Researcher: The target is a histidine-containing phosphotransfer (HPt) domain protein from Ruminobacter: MITDIVNIKYVNEFVSIAGKGPICEGIDMFLNSVEDYLGNCMSYFNKNGFEEAGKELHKIKGAASSIGLTRVSSKAKEIELELLKERDSYALNSRIIELREDILADTKELRNFVMTLSGM

The starting design is a 71-residue minibinder: EESFMMREIRRLRRLRRRGPISRSEVERRIEEALRRLFFDNDDDDDDDDDDDDGDDFVADFARYLARVIFP

Predicted complex (target, then binder):
């Protein structure tokens, strides 16, 4: 379950090399950036700018991967691919809203995991 | 099996000890390593995406890491 949410090996390696501080700051930076990316995504989506909305999700995918949020990255990729097909706009809106909720939940899980690791 | 990102950080630490390496060069290499974790054969960021604002988390995170890992 946690292994689906967090890239445990990557996060362990990151903390062993750089400590807990940098990954915790990365989480804070991610949450701040993702508010902008999600807002832009929704704005483009509501204007039928599906390519532009997909590019915002692409940013979320990359950012999530860089701090070890595996599930967020996978879900962002899935929605991005569906946006490029321009199908079922109503269902896609719901999935984008769910992604925001998953981001909040999964960043809490990552933060909790980091807190259990030895070191600073 | 250690990730490319972690191997690159170890390599940069060795280079730093042997002589000066600029912080901007460290930043560029860290950014490349992070983007490599983001591996997708359909992704091509030189395609038609020429954003002039540079609002990219990975670049910002790499800049931060360069500053704190290599003070």
């Amino acid at each position: 379950m946690i292994t689906d949410i967090v890239n445990i090996k990557y996060v362990n390696e990151f903390v062993s090399i750089a400590g807990k501080g940098p990954i915790c700051e990365g989480i804070d930076m991610f949450l701040n950036s993702v508010e902008d990316y999600l807002g832009n995504c929704m704005s483009y989506f509501n204007k039928n700018g599906f390519e532009e909305a997909g590019k915002e999700l692409h940013k979320i995918k990359g950012a999530a991967s860089s701090i070890g949020l595996t599930r967020v990255s996978s879900k962002a990729k899935e929605i991005e691919l569906e946006l490029l097909k321009e199908r079922d706009s109503y269902a896609l809106n719901s999935r984008i809203i769910e992604l925001r909720e998953d981001i909040l939940a999964d960043t809490k899980e990552l933060r909790n995991f980091v807190m259990t690791l030895s070191g600073m | 099996e250690e990730s490319f990102m972690m191997r690159e950080i170890r390599r940069l630490r060795r280079l730093r000890r042997r002589g000066p390496i600029s912080r901007s060069e460290v930043e560029r290499r860290i950014e490349e390593a992070l983007r490599r974790l983001f591996f997708d054969n359909d992704d091509d960021d030189d395609d038609d995406d020429d954003d002039d604002d540079g609002d990219d988390f990975v670049a910002d995170f790499a800049r931060y890491l360069a500053r704190v890992i290599f003070p």

Where do they meet?

Modeller: On a helical face of the target. Binder helix 1 lies against target Y10, E13 and I17, helix 2 reaches Y10 and G62, and helix 3 covers a largely nonpolar patch that includes F14, M29, F30 and I67. All the structures and binding effects here come from computation, not measurement.

Researcher: Binder R10 has no stable contact, and L34 grazes target Y10 and S66. What's the effect of R to E at position 10 with L to D at position 34?

Modeller: Strongly negative for predicted binding. The mutant has no reliable pose, so contacts can't explain it. Aspartate may weaken helix 2, but either change could be responsible.

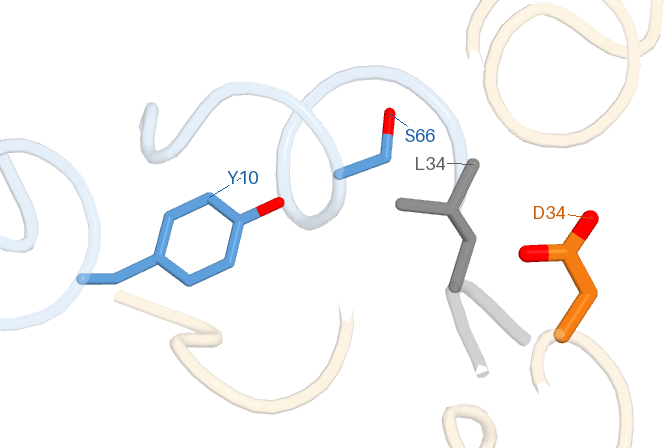
L to D at position 34, overlaid on the earlier pose near target Y10 and S66, with the old side chain gray, the new orange and target residues blue. Here and below, any dashes link polar atoms that lie close in one sampled model; the discussion ignores those that don't recur across predictions.

Researcher: Binder I9 rests on target I17, and L37 on target Y10. Is I to V at position 9 with L to K at position 37 an improvement?

Modeller: No, it's predicted to be on par. V9 only brushes I17 and K37 has no lasting partner, but binder M5 picks up target F14 and I17, which may compensate.

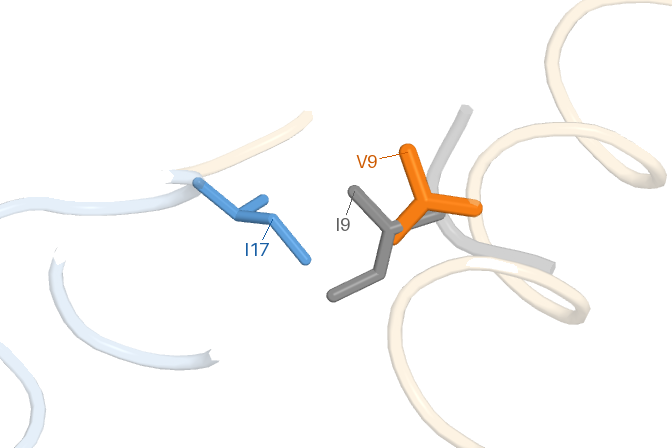
I to V at position 9, beside target I17.

Researcher: Binder F38 meets target G62, while F61 sits among target F14, G26, M29 and I67. Would you expect F to W at positions 38 and 61 to loosen the hold?

Modeller: No, the modelled hold is about unchanged. W38 just skims target S65, while W61 keeps the same partners, suggesting room there for a larger ring.

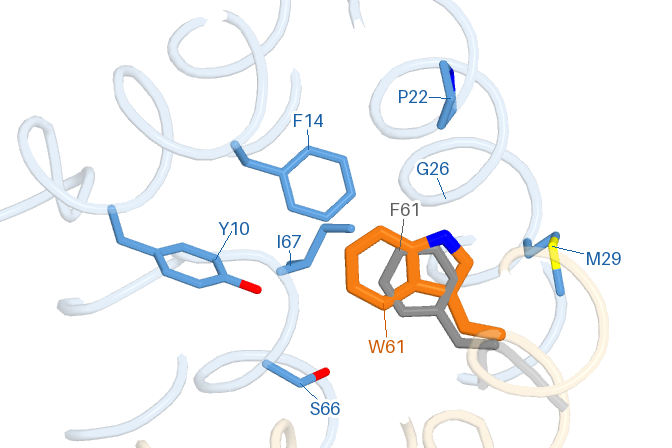
F to W at position 61, among target F14, G26, M29 and I67.

Researcher: Binder M6 touches target E13 and I17, and I9 also touches I17. How does M to I at position 6 with I to M at position 9 change affinity?

Modeller: The prediction is that it rises, and this mutant becomes the working design. I6 contacts target Y10, E13 and F14, while M9 spans F14 and I17. Helix 1 may cover this nonpolar patch better, outweighing losses such as binder S3's hydrogen bond to target E13. The credit belongs to the pair.

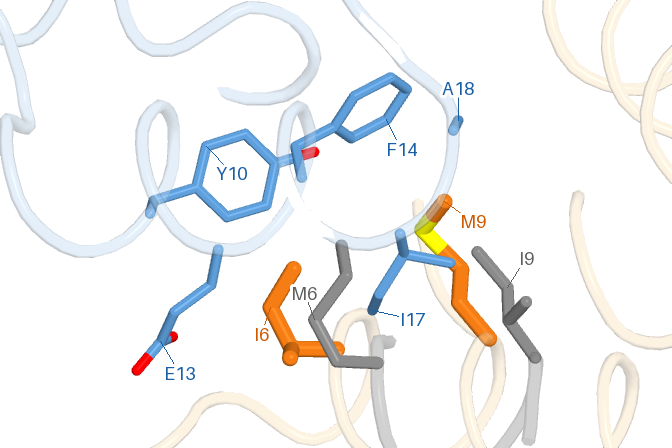
M to I at position 6 and I to M at position 9, against target Y10, E13, F14 and I17.

Researcher: Binder M5 lies on target Y10, and L65 on target F14. What's the effect of M to Q at position 5 with L to A at position 65?

Modeller: Negative, with a large predicted loss. Q5 hardly reaches Y10, A65 loses steady contact, and binder M9 leaves target I17. A more polar side chain and a shorter one probably leave the target's aromatic rings less well covered.

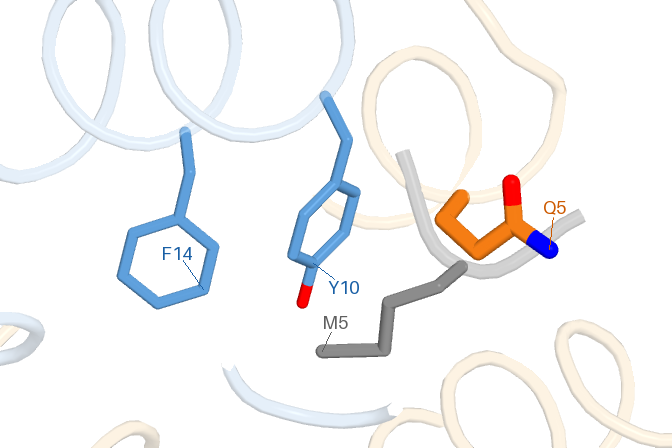
M to Q at position 5, near target Y10 and F14.

Researcher: Binder E2, before helix 1, sits near the like-charged target E13, and F38 meets target G62. Is E to Q at position 2 with F to A at position 38 an improvement?

Modeller: Yes, a predicted improvement, and both changes join the working design. Q2 rests against E13 and hydrogen-bonds to it. A38 keeps G62, while binder L37 gains target S65 and F39 gains target H58. Relieving repulsion may help, as may seating helix 2 with less bulk, but the effects aren't separated.

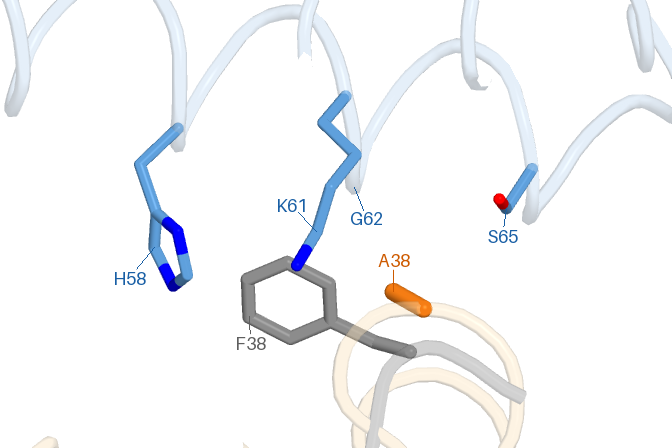
F to A at position 38, near target H58, K61, G62 and S65.

Researcher: In helix 3, binder V68 grazes target P22 and I69 now has no stable partner. Would V to A at position 68 with I to L at position 69 loosen the hold?

Modeller: No, the computed hold is much the same. A68 loses its light touch and L69 reaches target A18, possibly an even trade at the rim.

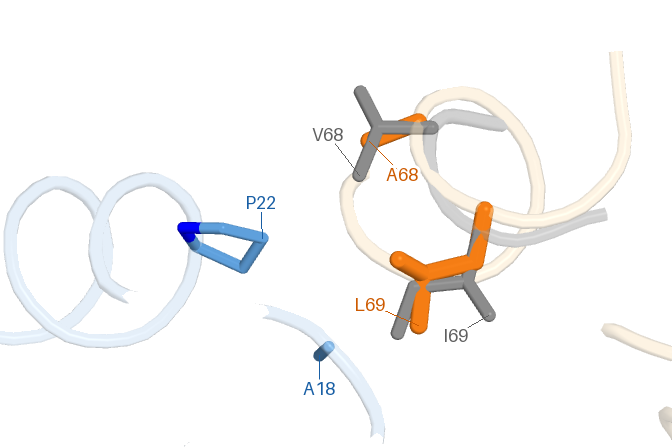
V to A at position 68 and I to L at position 69, near target A18 and P22.

Researcher: Binder Y64 lies across target P22, E25 and M29. How does Y to V at position 64 change affinity, together with I to L at the unengaged position 69?

Modeller: It probably leaves predicted affinity unchanged. V64 keeps those partners and L69 brushes target I17, so the aromatic ring at 64 seems dispensable.

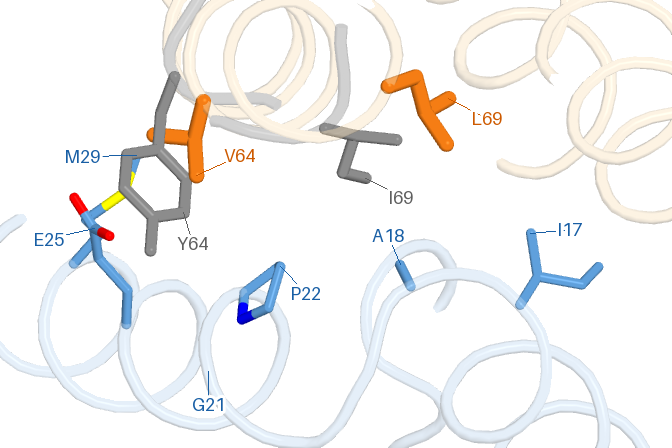
Y to V at position 64 and I to L at position 69, near target I17, P22, E25 and M29.

Researcher: Binder E1 skims target K9. F57, in helix 3, nestles among target M29, F30, S33, A63 and I67, its backbone hydrogen-bonded to Y37. What's the effect of E to Y at position 1 with F to I at position 57?

Modeller: Strongly negative in the prediction, with no dependable pose to inspect. Branched isoleucine might fit that pocket poorly, though the tyrosine could also contribute.

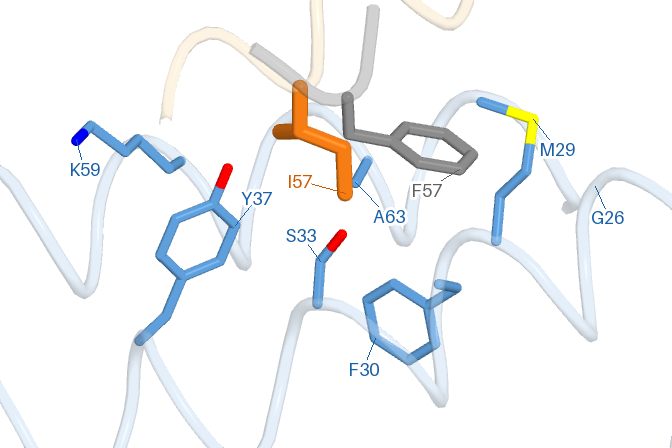
F to I at position 57, near target M29, F30, S33, Y37 and A63.

Researcher: Binder F39, in helix 2, touches target H58 and G62, while I69 remains free. Is F to D at position 39 with I to L at position 69 an improvement?

Modeller: No, it's modelled as on par. D39 has no lasting contact, while L69 meets target A18 and binder L34 settles on target S66. Those gains may offset the lost ring.

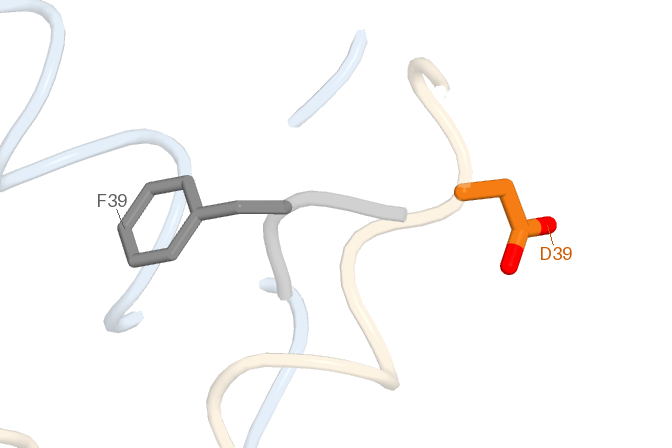
F to D at position 39, with the old binder overlaid on the new pose and no target residue close enough to draw.

Researcher: Binder D60 grazes target M29, and F61 contacts target F14, G26, M29 and I67. Would you expect D to N at position 60 with F to Y at position 61 to loosen the hold?

Modeller: No, the expected hold is about unchanged. N60 still grazes M29. Y61 gives up F14 but hydrogen-bonds to the backbone of target P22, perhaps balancing that loss.

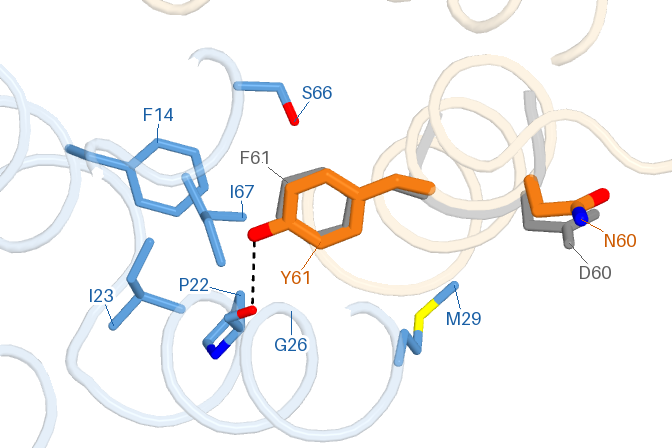
D to N at position 60 and F to Y at position 61, near target F14, P22, G26 and M29.

Researcher: Binder F57 fills the pocket by target M29 and F30, and I69 lacks a partner. How does F to W at position 57 with I to F at position 69 change affinity?

Modeller: Computed affinity stays about level. W57 adds target G26, S66 and a hydrogen bond to M29's backbone, and F69 reaches target I17. However, binder L37 and Y64 shed contacts, so extra bulk may merely redistribute the packing.

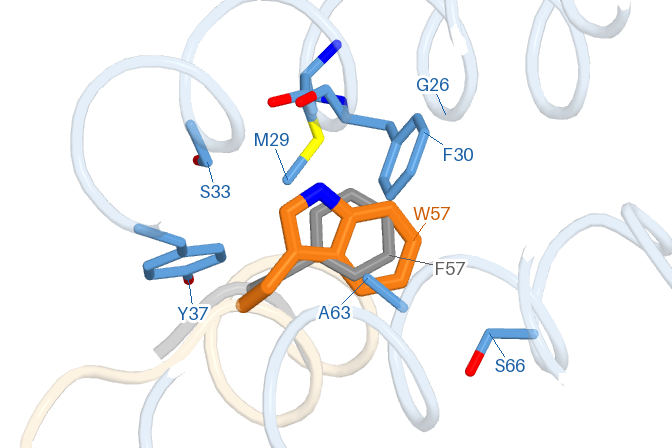
F to W at position 57, among target G26, M29, F30, Y37 and S66.

Researcher: Binder R13 leans on target I17 and hydrogen-bonds to its backbone, while loop residue D44 has no stable contact. What's the effect of R to K at position 13 with D to E at position 44?

Modeller: Neutral, as predicted. K13 keeps the hydrogen bond and E44 stays unengaged. Either basic side chain can apparently serve as the donor.

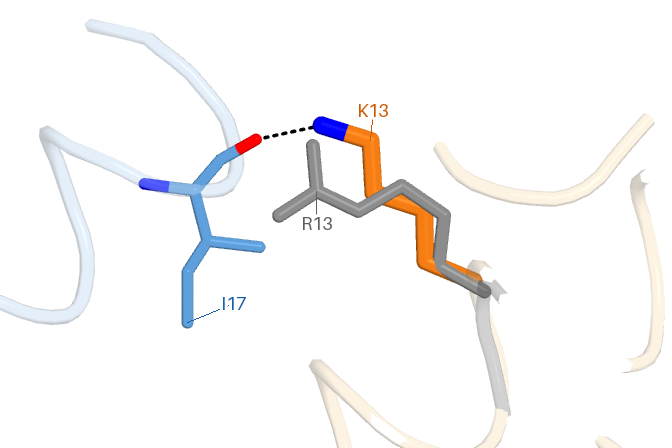
R to K at position 13, beside target I17.

Researcher: Binder Q2 hydrogen-bonds to target E13, and R10 now rests on target I17. Is Q to M at position 2 with R to K at position 10 an improvement?

Modeller: No, predicted binding is on par. K10 keeps I17, while M2 only brushes target K9 and E13. That suggests Q2's hydrogen bond isn't essential.

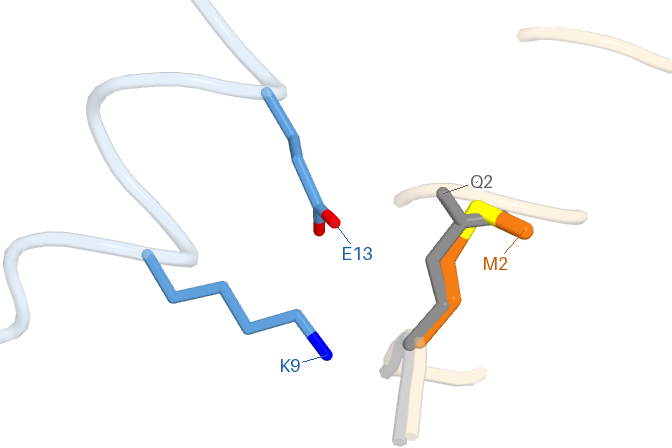
Q to M at position 2, near target K9 and E13.

Researcher: With binder Q2 on target E13 and F57 in the target's M29 and F30 pocket, would Q to N at position 2 with F to N at position 57 loosen the hold?

Modeller: No, the modelled hold is roughly unchanged. N2 scarcely reaches target K9 and E13. N57 loses target F30 and I67 but hydrogen-bonds to S33 and M29's backbone while touching Y37 and A63. Well-placed polar contacts may substitute for burying a ring.

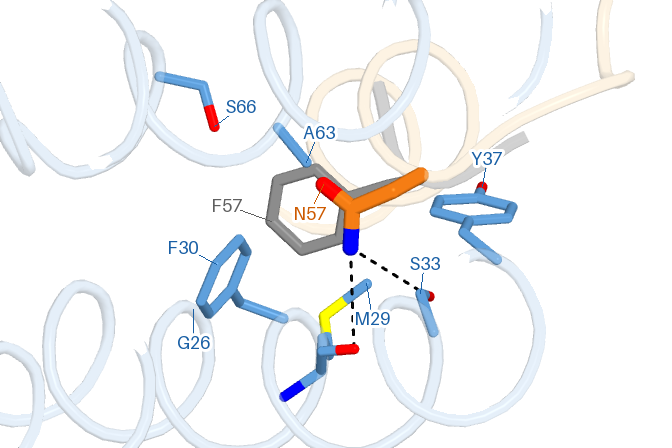
F to N at position 57, near target M29, S33, Y37 and A63.

Researcher: Binder E1 skims target K9, and D44 is unengaged. How does E to D at position 1 with D to P at position 44 change affinity?

Modeller: Probably very little, by the prediction. D1 still skims K9 and P44 finds no partner, consistent with both being peripheral.

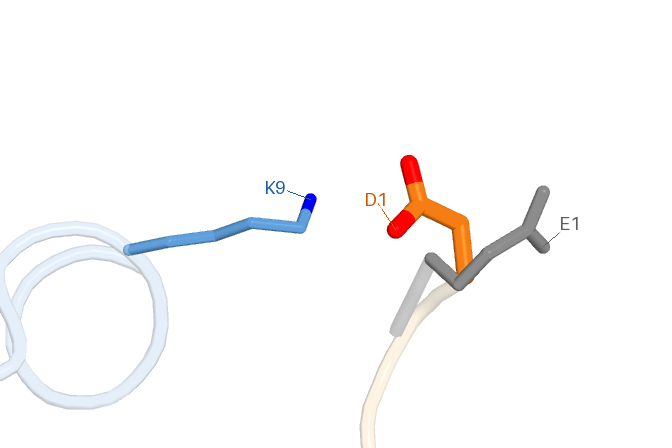
E to D at position 1, beside target K9.

Researcher: Binder loop residue D47 grazes target K55, and F57 occupies its pocket by target F30. What's the effect of D to P at position 47 with F to R at position 57?

Modeller: Negative for predicted binding. P47 loses contact. R57 hydrogen-bonds to target S33 and forms a salt bridge with D36, but abandons M29, F30, A63 and I67. Binder Q2 also leaves target E13. Unlike asparagine, arginine seems to give up too much of the pocket, though proline may share the blame.

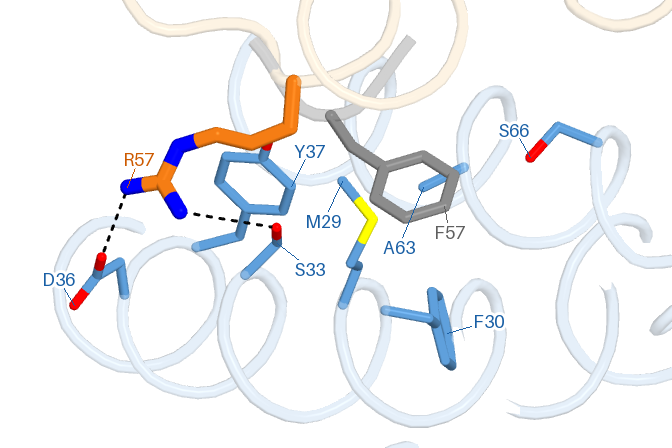
F to R at position 57, near target M29, S33, D36 and Y37.

Researcher: Binder L37 touches target Y10, S65 and S66, while D44 is free. Is L to E at position 37 with D to E at position 44 an improvement?

Modeller: No, it's computed to be on par. E44 stays free. E37 keeps Y10 and hydrogen-bonds to S65 through its own backbone, so its carbon stem may supply enough packing.

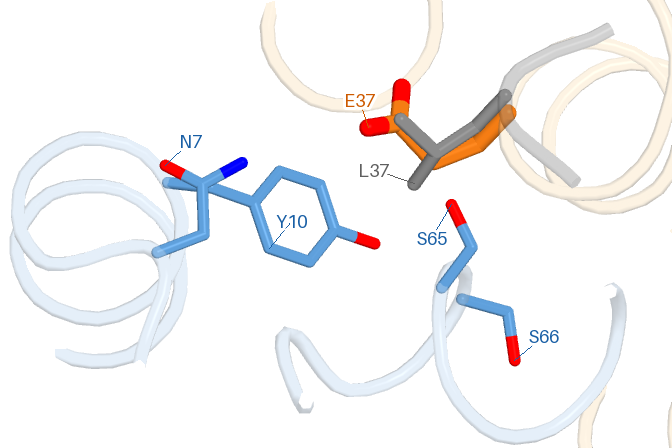
L to E at position 37, near target N7, Y10, S65 and S66.

Researcher: Binder M5 rests on target Y10, and L34 lightly touches target Y10 and S66. Would you expect M to V at position 5 with L to E at position 34 to loosen the hold?

Modeller: Yes, the predicted hold loosens greatly. The pose shifts, V5 moves to S66, and E34 has no stable partner. Binder R10 leaves target I17 for a salt bridge with target E13, which binder Q2 releases. M5 and L34 may help seat the helices around Y10.

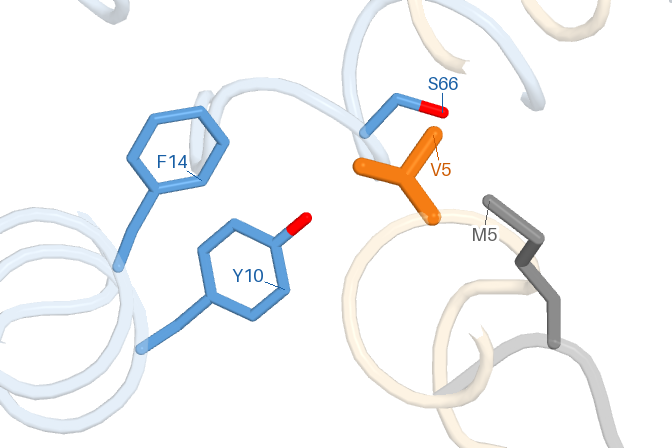
M to V at position 5, with the old binder overlaid on the new pose near target Y10, F14 and S66.

Researcher: Which design is best overall?

Modeller: The working design carrying Q2, I6, M9 and A38, predicted to bind far better than the start, with a confidently modelled interface: EQSFMIREMRRLRRLRRRGPISRSEVERRIEEALRRLAFDNDDDDDDDDDDDDGDDFVADFARYLARVIFP

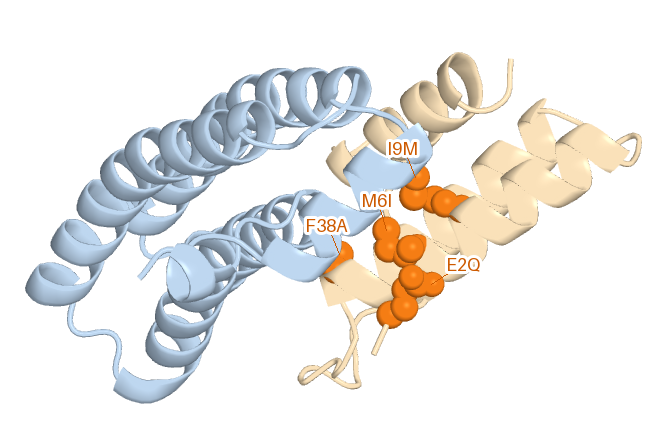
The final complex, with the target pale blue, the binder pale orange and side chains that differ from the start as orange spheres.

Researcher: What does this target want from a binder?

Modeller: The predictions favor nonpolar cover over target Y10, F14 and I17, supplied by binder M5, I6, M9 and L65, with a hydrogen-bond donor at position 13. They favor an uncharged position 2 near target E13, paired with a small residue at 38 against target G62. In helix 3, position 61 accepts F, Y or W, and 64 can be smaller. Position 57 seems to need a side chain that engages the pocket, whether an aromatic ring or a hydrogen-bonding asparagine.

They disfavor acids at 34, Q or V at 5, A at 65, and I or R at 57. Each of those comes paired with another change, so the individual blame remains an inference.